The starting design is a 115-residue nanobody that sits against a BolA-like protein, reaching across a helix, a strand and the loop between them.

Target sequence: MSTRDERILQALVELKPVDIKLVNDSHKHAGHTQHLGGAGFTGDTHYKLQIVSDLFKGVSRIDRQRMVMDLLKPEFASGLHALEIKARSPEEV

Starting nanobody: QLQLVESGGGLVQAGGSMRLSCAASRNSRFLSMGWHRQAPGKQRELVAKILLSNPIYADSVKGRFTISRDNTKNTVYLQMNSLKVEDTAVYYCAATDITTQRDYWGQGTQVTVSS

Every structure and every effect on binding described here is a computational prediction, not a measurement. Residues are numbered sequentially along each chain, without an antibody numbering scheme.

In CDR1, binder R29 forms a salt bridge with target E6, and L31 rests on target L9. In CDR2, L51 lies along target P17 to I20, L52 covers target L9 and V13, N54 hydrogen-bonds to the backbone of target K16 and P17, and I56 meets target V18. In CDR3, I98 touches target E6, and Q101 hydrogen-bonds to the backbone of target L22.

For the I56E mutant, we'd expect binding to be weaker than the starting design's. Isoleucine lies against target V18, whereas the glutamate version cannot be placed reliably on the target. A charge is probably a poor neighbour for that nonpolar valine.

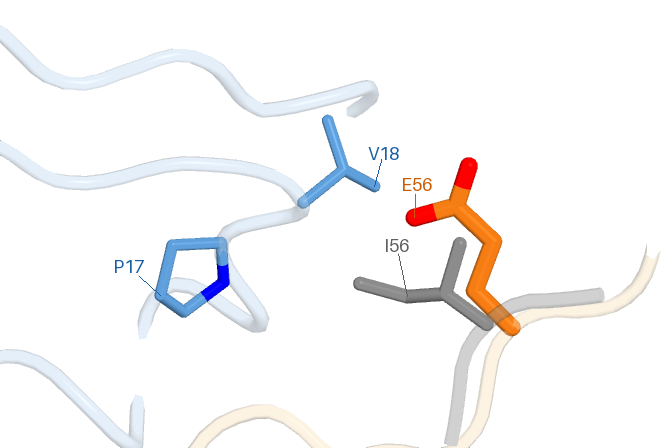
I56E beside target P17 and V18, with the old side chain in gray, the new one in orange and target residues in blue. These views use one predicted model apiece and draw its polar contacts as dashes; the text follows the consensus of the predictions, so the two can differ.

After S53D, the modelled interface is more stable, and this mutant becomes the running best. Serine only grazes target V13 and aspartate holds no lasting contact, so the benefit may be indirect: next door, binder L52 now reaches target I20.

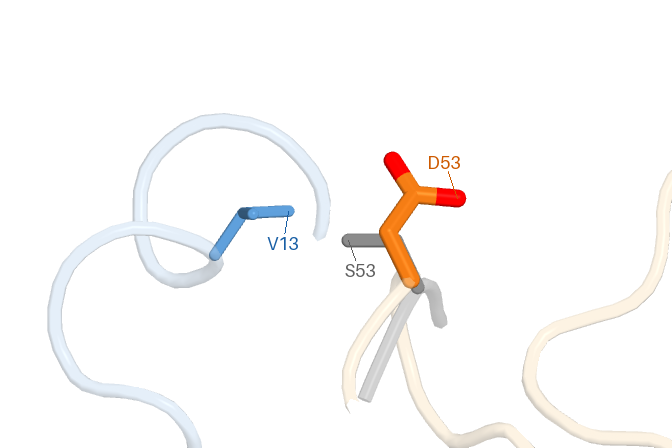
S53D near target V13.

L52I, within CDR2, is predicted to disfavor binding. Isoleucine keeps leucine's contacts with target L9 and V13 but misses I20, and binder L31 and L51 lose that target residue too. Branching closer to the backbone seems to disturb the fit of the whole nonpolar cluster.

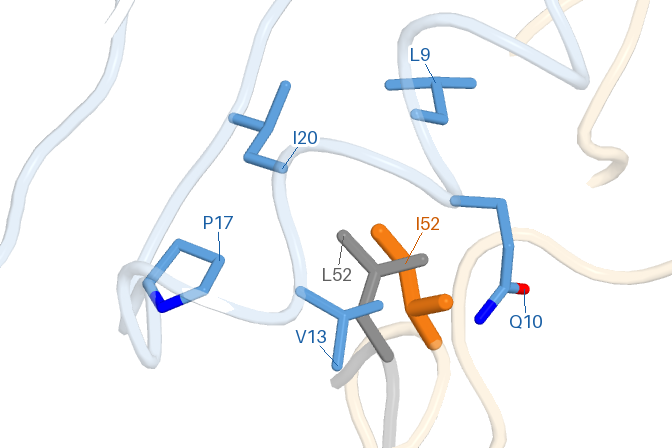
L52I among target L9, V13 and I20.

Applied to the running best, I56P disfavors binding in the prediction. Proline still meets target V18, and binder K49 gains a salt bridge with target D19. However, binder L31 and L52 come away from target I20, and binder T99 loses its hydrogen bond to target E6. Proline's constrained backbone may shift how the nanobody is seated.

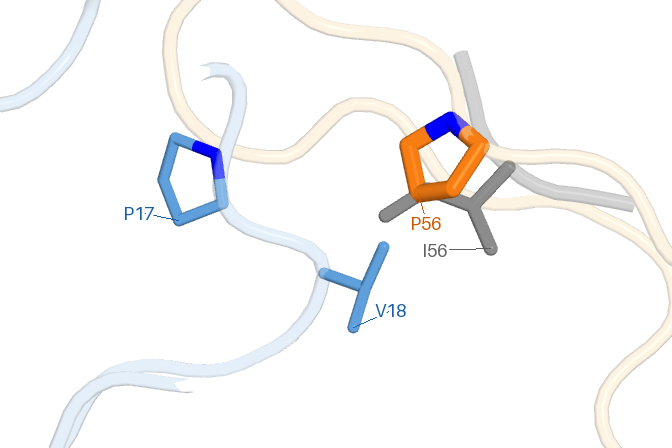
I56P next to target P17 and V18.

With L52R and T99G, the binder is expected to bind far less avidly. Leucine had covered target L9, V13 and I20, and threonine had hydrogen-bonded to target E6; the mutant has no dependable binding geometry. A charge on the nonpolar patch and the missing hydrogen bond could both contribute.

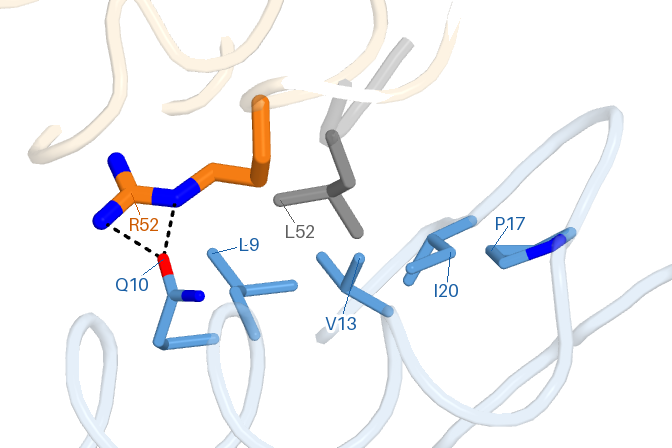
L52R facing target L9, V13 and I20.

Carrying I98N, the binder is predicted to engage the target less readily. Isoleucine presses against target E6 and L9, while asparagine merely brushes them. A polar amide is probably a poor substitute for hydrocarbon beside the target's leucine.

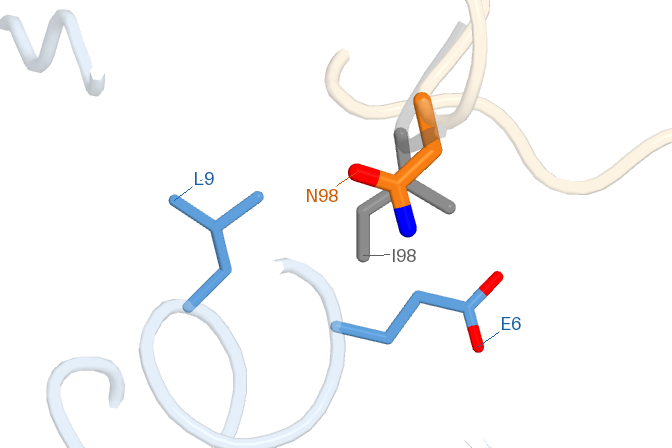
I98N with target E6 and L9.

For the R29Y and L51I mutant, we'd expect binding to be much weaker than the running best's. Tyrosine cannot reproduce arginine's salt bridge with target E6, and isoleucine reshapes the side chain lying along target P17 to I20. No convincing complex emerges, and the two effects cannot be separated.

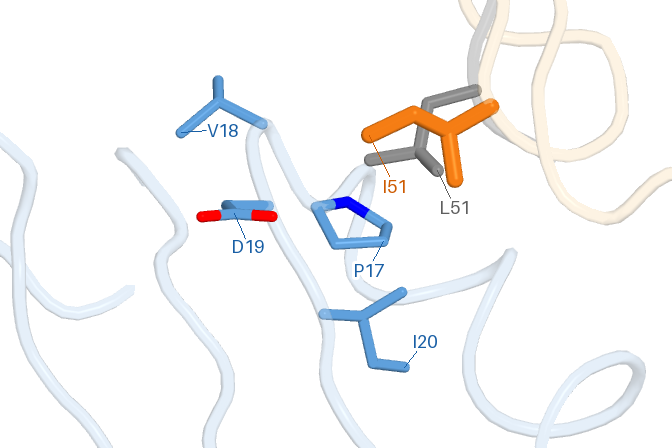
L51I along target P17, V18, D19 and I20.

The modelled interface after N54Q and I56M is less stable. Methionine preserves the contact with target V18, but glutamine drops asparagine's hydrogen bonds to the backbone of target K16 and P17, and binder L51 loses target P17. The longer amide may overshoot the loop, though neither replacement is tested alone.

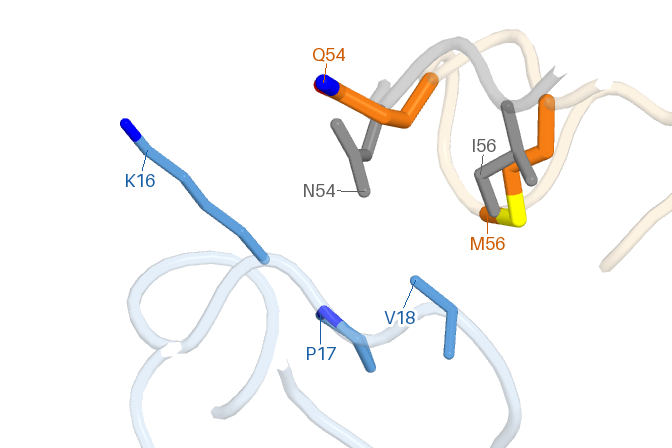
N54Q and I56M by target K16, P17 and V18.

L31F, within CDR1, is computed to disfavor binding strongly. Leucine fits against target L9 and I20, and with phenylalanine the binder's placement becomes uncertain. The ring may be too bulky for this spot between helix and strand.

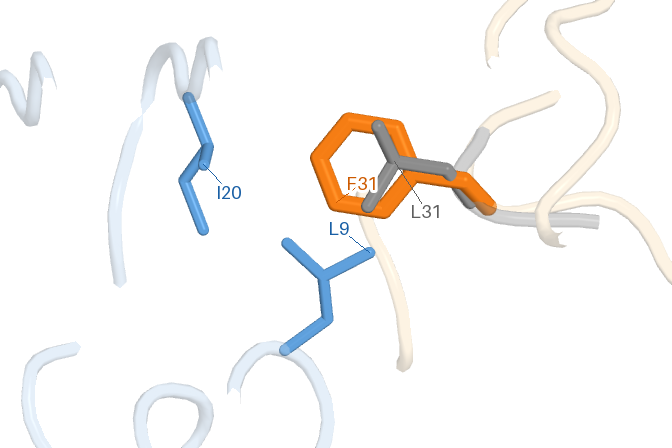
L31F near target L9 and I20.

Applied to the running best, L52D is expected to disfavor binding. Leucine's contacts with target L9, V13 and I20 give way to a poorly defined complex. Burying a carboxylate there would presumably strip it of water without offering a polar partner.

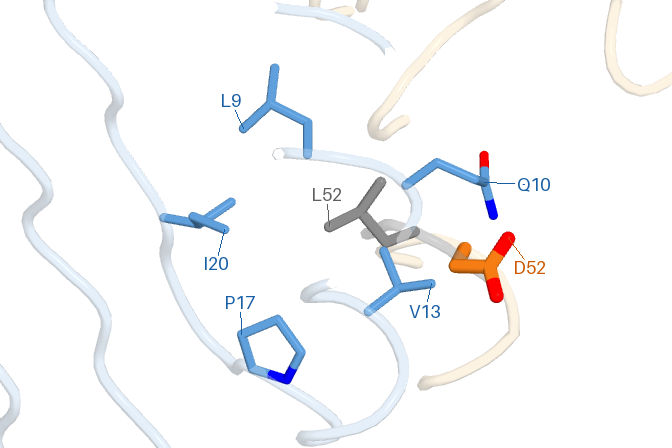
L52D opposite target L9, V13 and I20.

With N54R, the binder may well bind more avidly, according to the prediction, and the replacement joins S53D in the running best. Arginine still lies against target K16 and hydrogen-bonds to the P17 backbone, although the bond to the K16 backbone goes. Binder K49 gains a salt bridge with target D19, which may more than compensate.

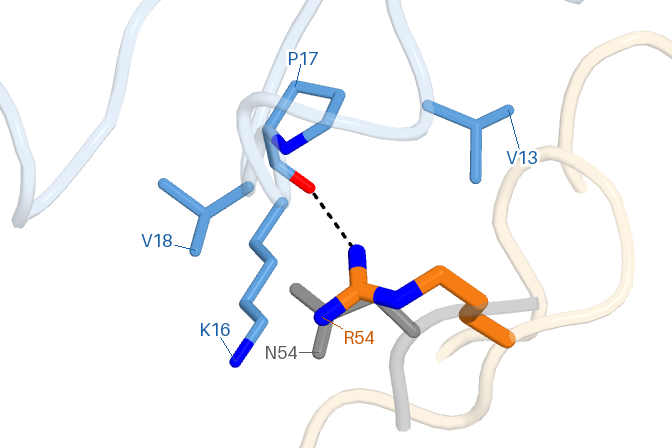
N54R with target V13, K16, P17 and V18.

Given R29N and K49W, the modelled binder takes to the target far less readily and finds no settled position. R29 had paired with target E6, and K49 with target D19 and the V18 backbone. Removing both positive charges from beside acidic residues may be the cause, as may tryptophan's bulk.

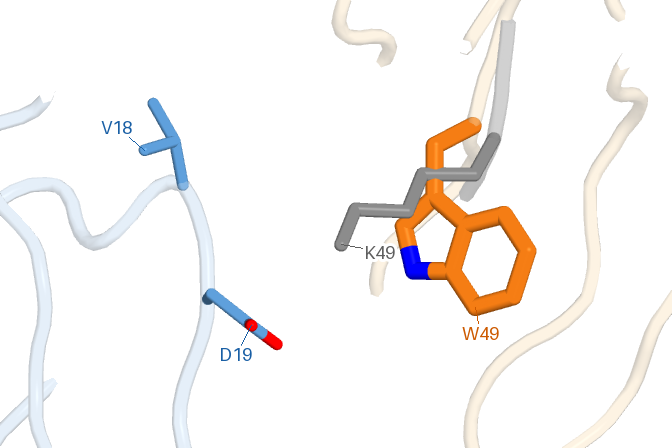
K49W near target V18 and D19, with the mutant laid onto the earlier design's pose.

For the L51V and R54Q mutant, we'd expect far weaker binding than the running best's. Leucine had spanned target V18, D19 and I20 while arginine held target K16 and P17, and the mutant yields no trustworthy arrangement. Both new side chains are shorter and may reach their partners less well.

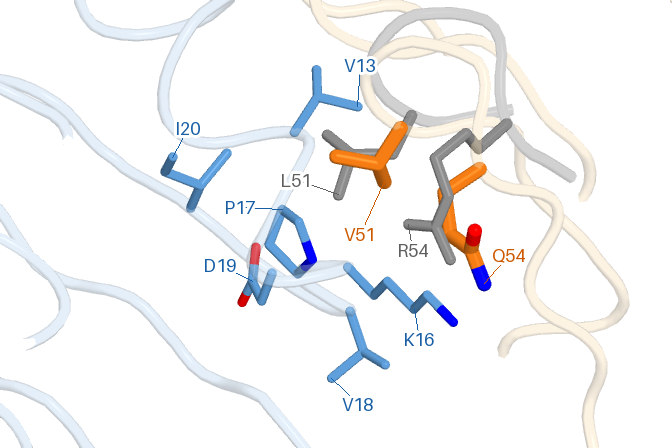
L51V and R54Q along target K16 to I20.

After S28I and R54N, the computed interface is more stable, making this the running best, with the original asparagine restored. N54 lies against target K16, P17 and V18 and keeps the hydrogen bond to the P17 backbone. Binder position 28 has no lasting target contact as either residue, yet its neighbours change partners. R29 trades target E6 for a hydrogen bond to Q10, F30 settles on target M1 and L9, and L31 leaves target L9 and I20. Since this design differs from the earlier S53D mutant only by S28I, that replacement appears helpful, perhaps by reshaping CDR1.

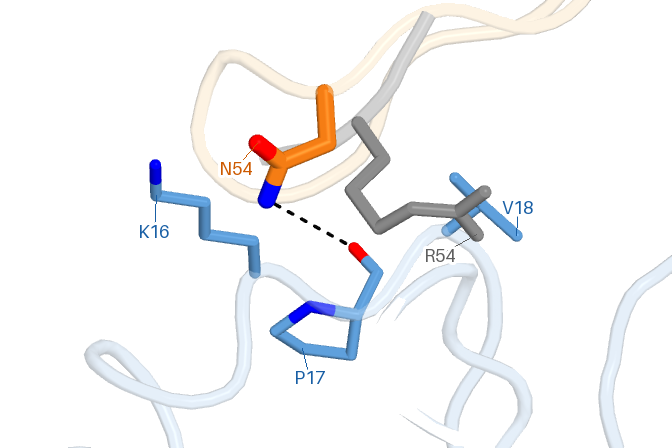
R54N beside target K16, P17 and V18, with the old binder laid onto the new pose.

L52G and N54K, both within CDR2, are predicted to disfavor binding heavily, leaving the complex ill defined. Glycine removes the side chain that covered target V13 and loosens the backbone, while lysine replaces the compact amide fitted against target K16 to V18. Either could be responsible.

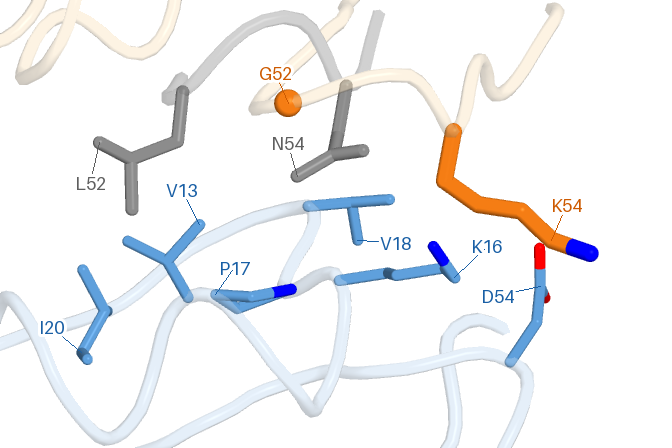
L52G and N54K around target V13, K16, P17 and V18.

Applied to the running best, D103E is about binding-neutral in the prediction, so the running best stays as it is. Neither acidic side chain makes a sustained contact with the target.

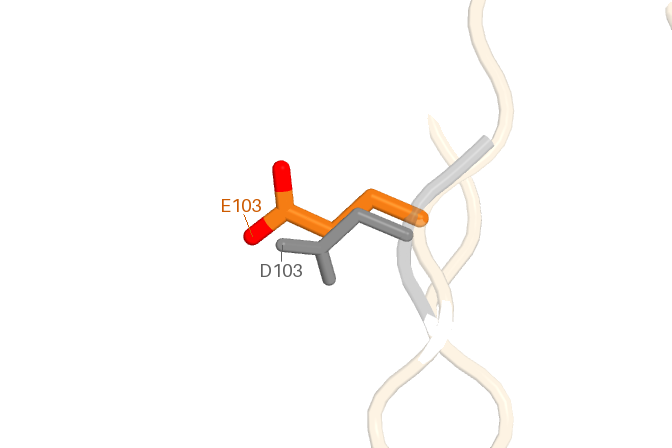
D103E, with no target residue close enough to draw.

With I98V and D103E, the binder is expected to bind more avidly, and both replacements are carried forward. Like isoleucine, valine touches target L9 and I20 and makes a backbone-to-backbone hydrogen bond with target L22. Binder L51 regains target P17, and binder T99 meets target D5. As D103E alone is neutral, I98V is the likelier cause, perhaps because a smaller nonpolar side chain lets CDR3 settle better.

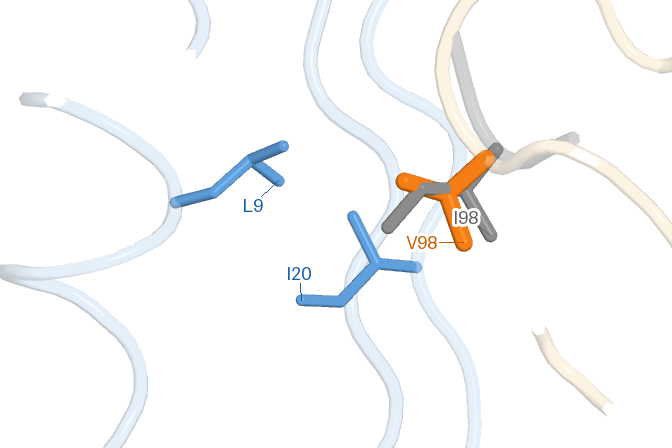
I98V against target L9 and I20.

Bearing N54Y and P55L, the binder is computed to bind far less readily, with no credible placement. Asparagine had nestled against target K16 to V18, while proline only skimmed V18. Tyrosine may crowd the target loop, and losing proline may alter the shape of CDR2.

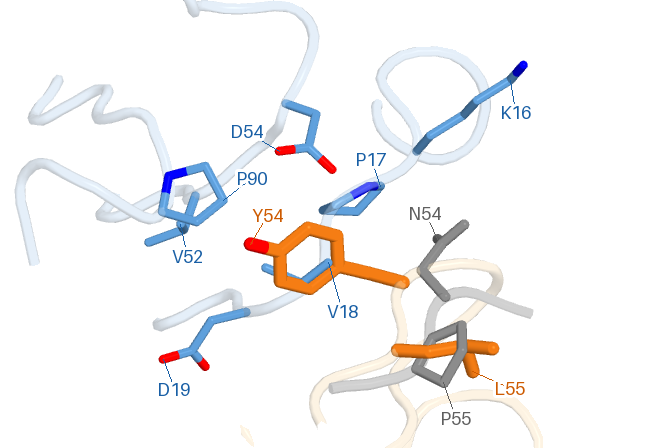
N54Y and P55L near target K16 to D19, with the mutant laid onto the earlier design's pose.

For the N54R and V98I mutant, we'd expect binding to be much weaker than the running best's. Isoleucine keeps valine's contacts with target L9, I20 and L22. Arginine, however, leaves target K16 to V18 for a salt bridge with the target's own D54; binder L51 loses target P17 and V18, and binder L52 loses target P17. N54R is favorable before S28I is present, so its effect seems to depend on context, though undoing I98V probably costs something too.

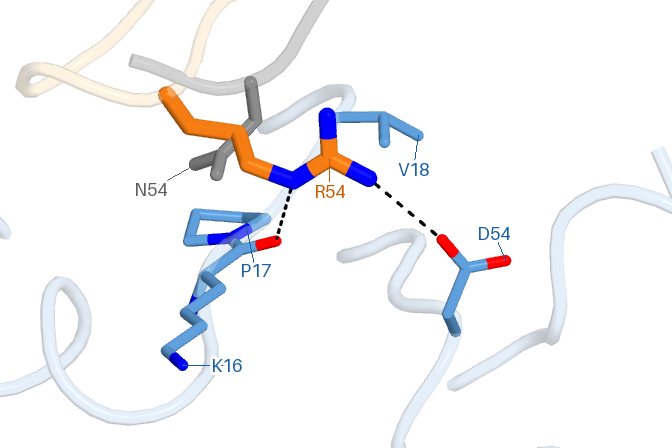
Binder N54R with target K16, P17, V18 and D54.

The best design overall carries S28I, S53D, I98V and D103E. It is predicted to bind far better than the starting design, and its interface is modelled with confidence.

Final nanobody: QLQLVESGGGLVQAGGSMRLSCAASRNIRFLSMGWHRQAPGKQRELVAKILLDNPIYADSVKGRFTISRDNTKNTVYLQMNSLKVEDTAVYYCAATDVTTQREYWGQGTQVTVSS

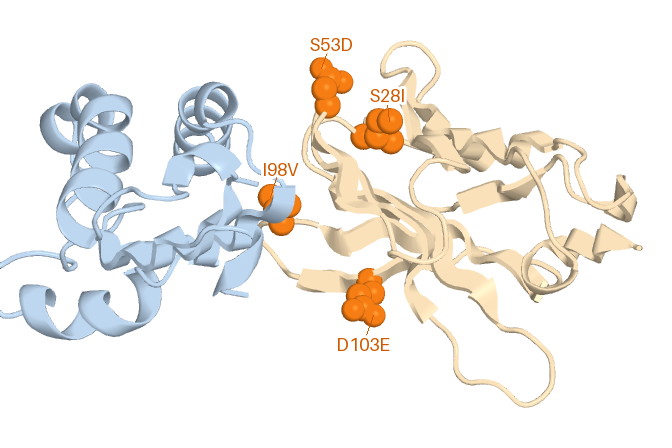
The final complex, with the target in pale blue, the binder in pale orange and the side chains that differ from the start as orange spheres.

The predictions favor a binder that covers the target's nonpolar surface, L9 and V13 on the helix and V18 and I20 on the strand, while hydrogen-bonding to the target backbone at P17 and L22. CDR2 carries much of this. It does best with leucines at binder positions 51 and 52, isoleucine at 56, and a residue at 54 that stays on the target loop: asparagine in the final design, with arginine helpful in only one setting. In CDR3, a small nonpolar valine suits position 98, supported by T99 on target D5 and Q101 on target K21. In CDR1, R29 offers a polar partner to target Q10 and F30 covers target L9. Binder I28 and D53 appear to help without steady contacts of their own.

The predictions argue against an acidic residue at binder position 52 or 56, isoleucine at 52, proline at 56, phenylalanine at 31 and asparagine at 98. They also caution against gaining a salt bridge at the expense of close nonpolar contact along target P17 to I20.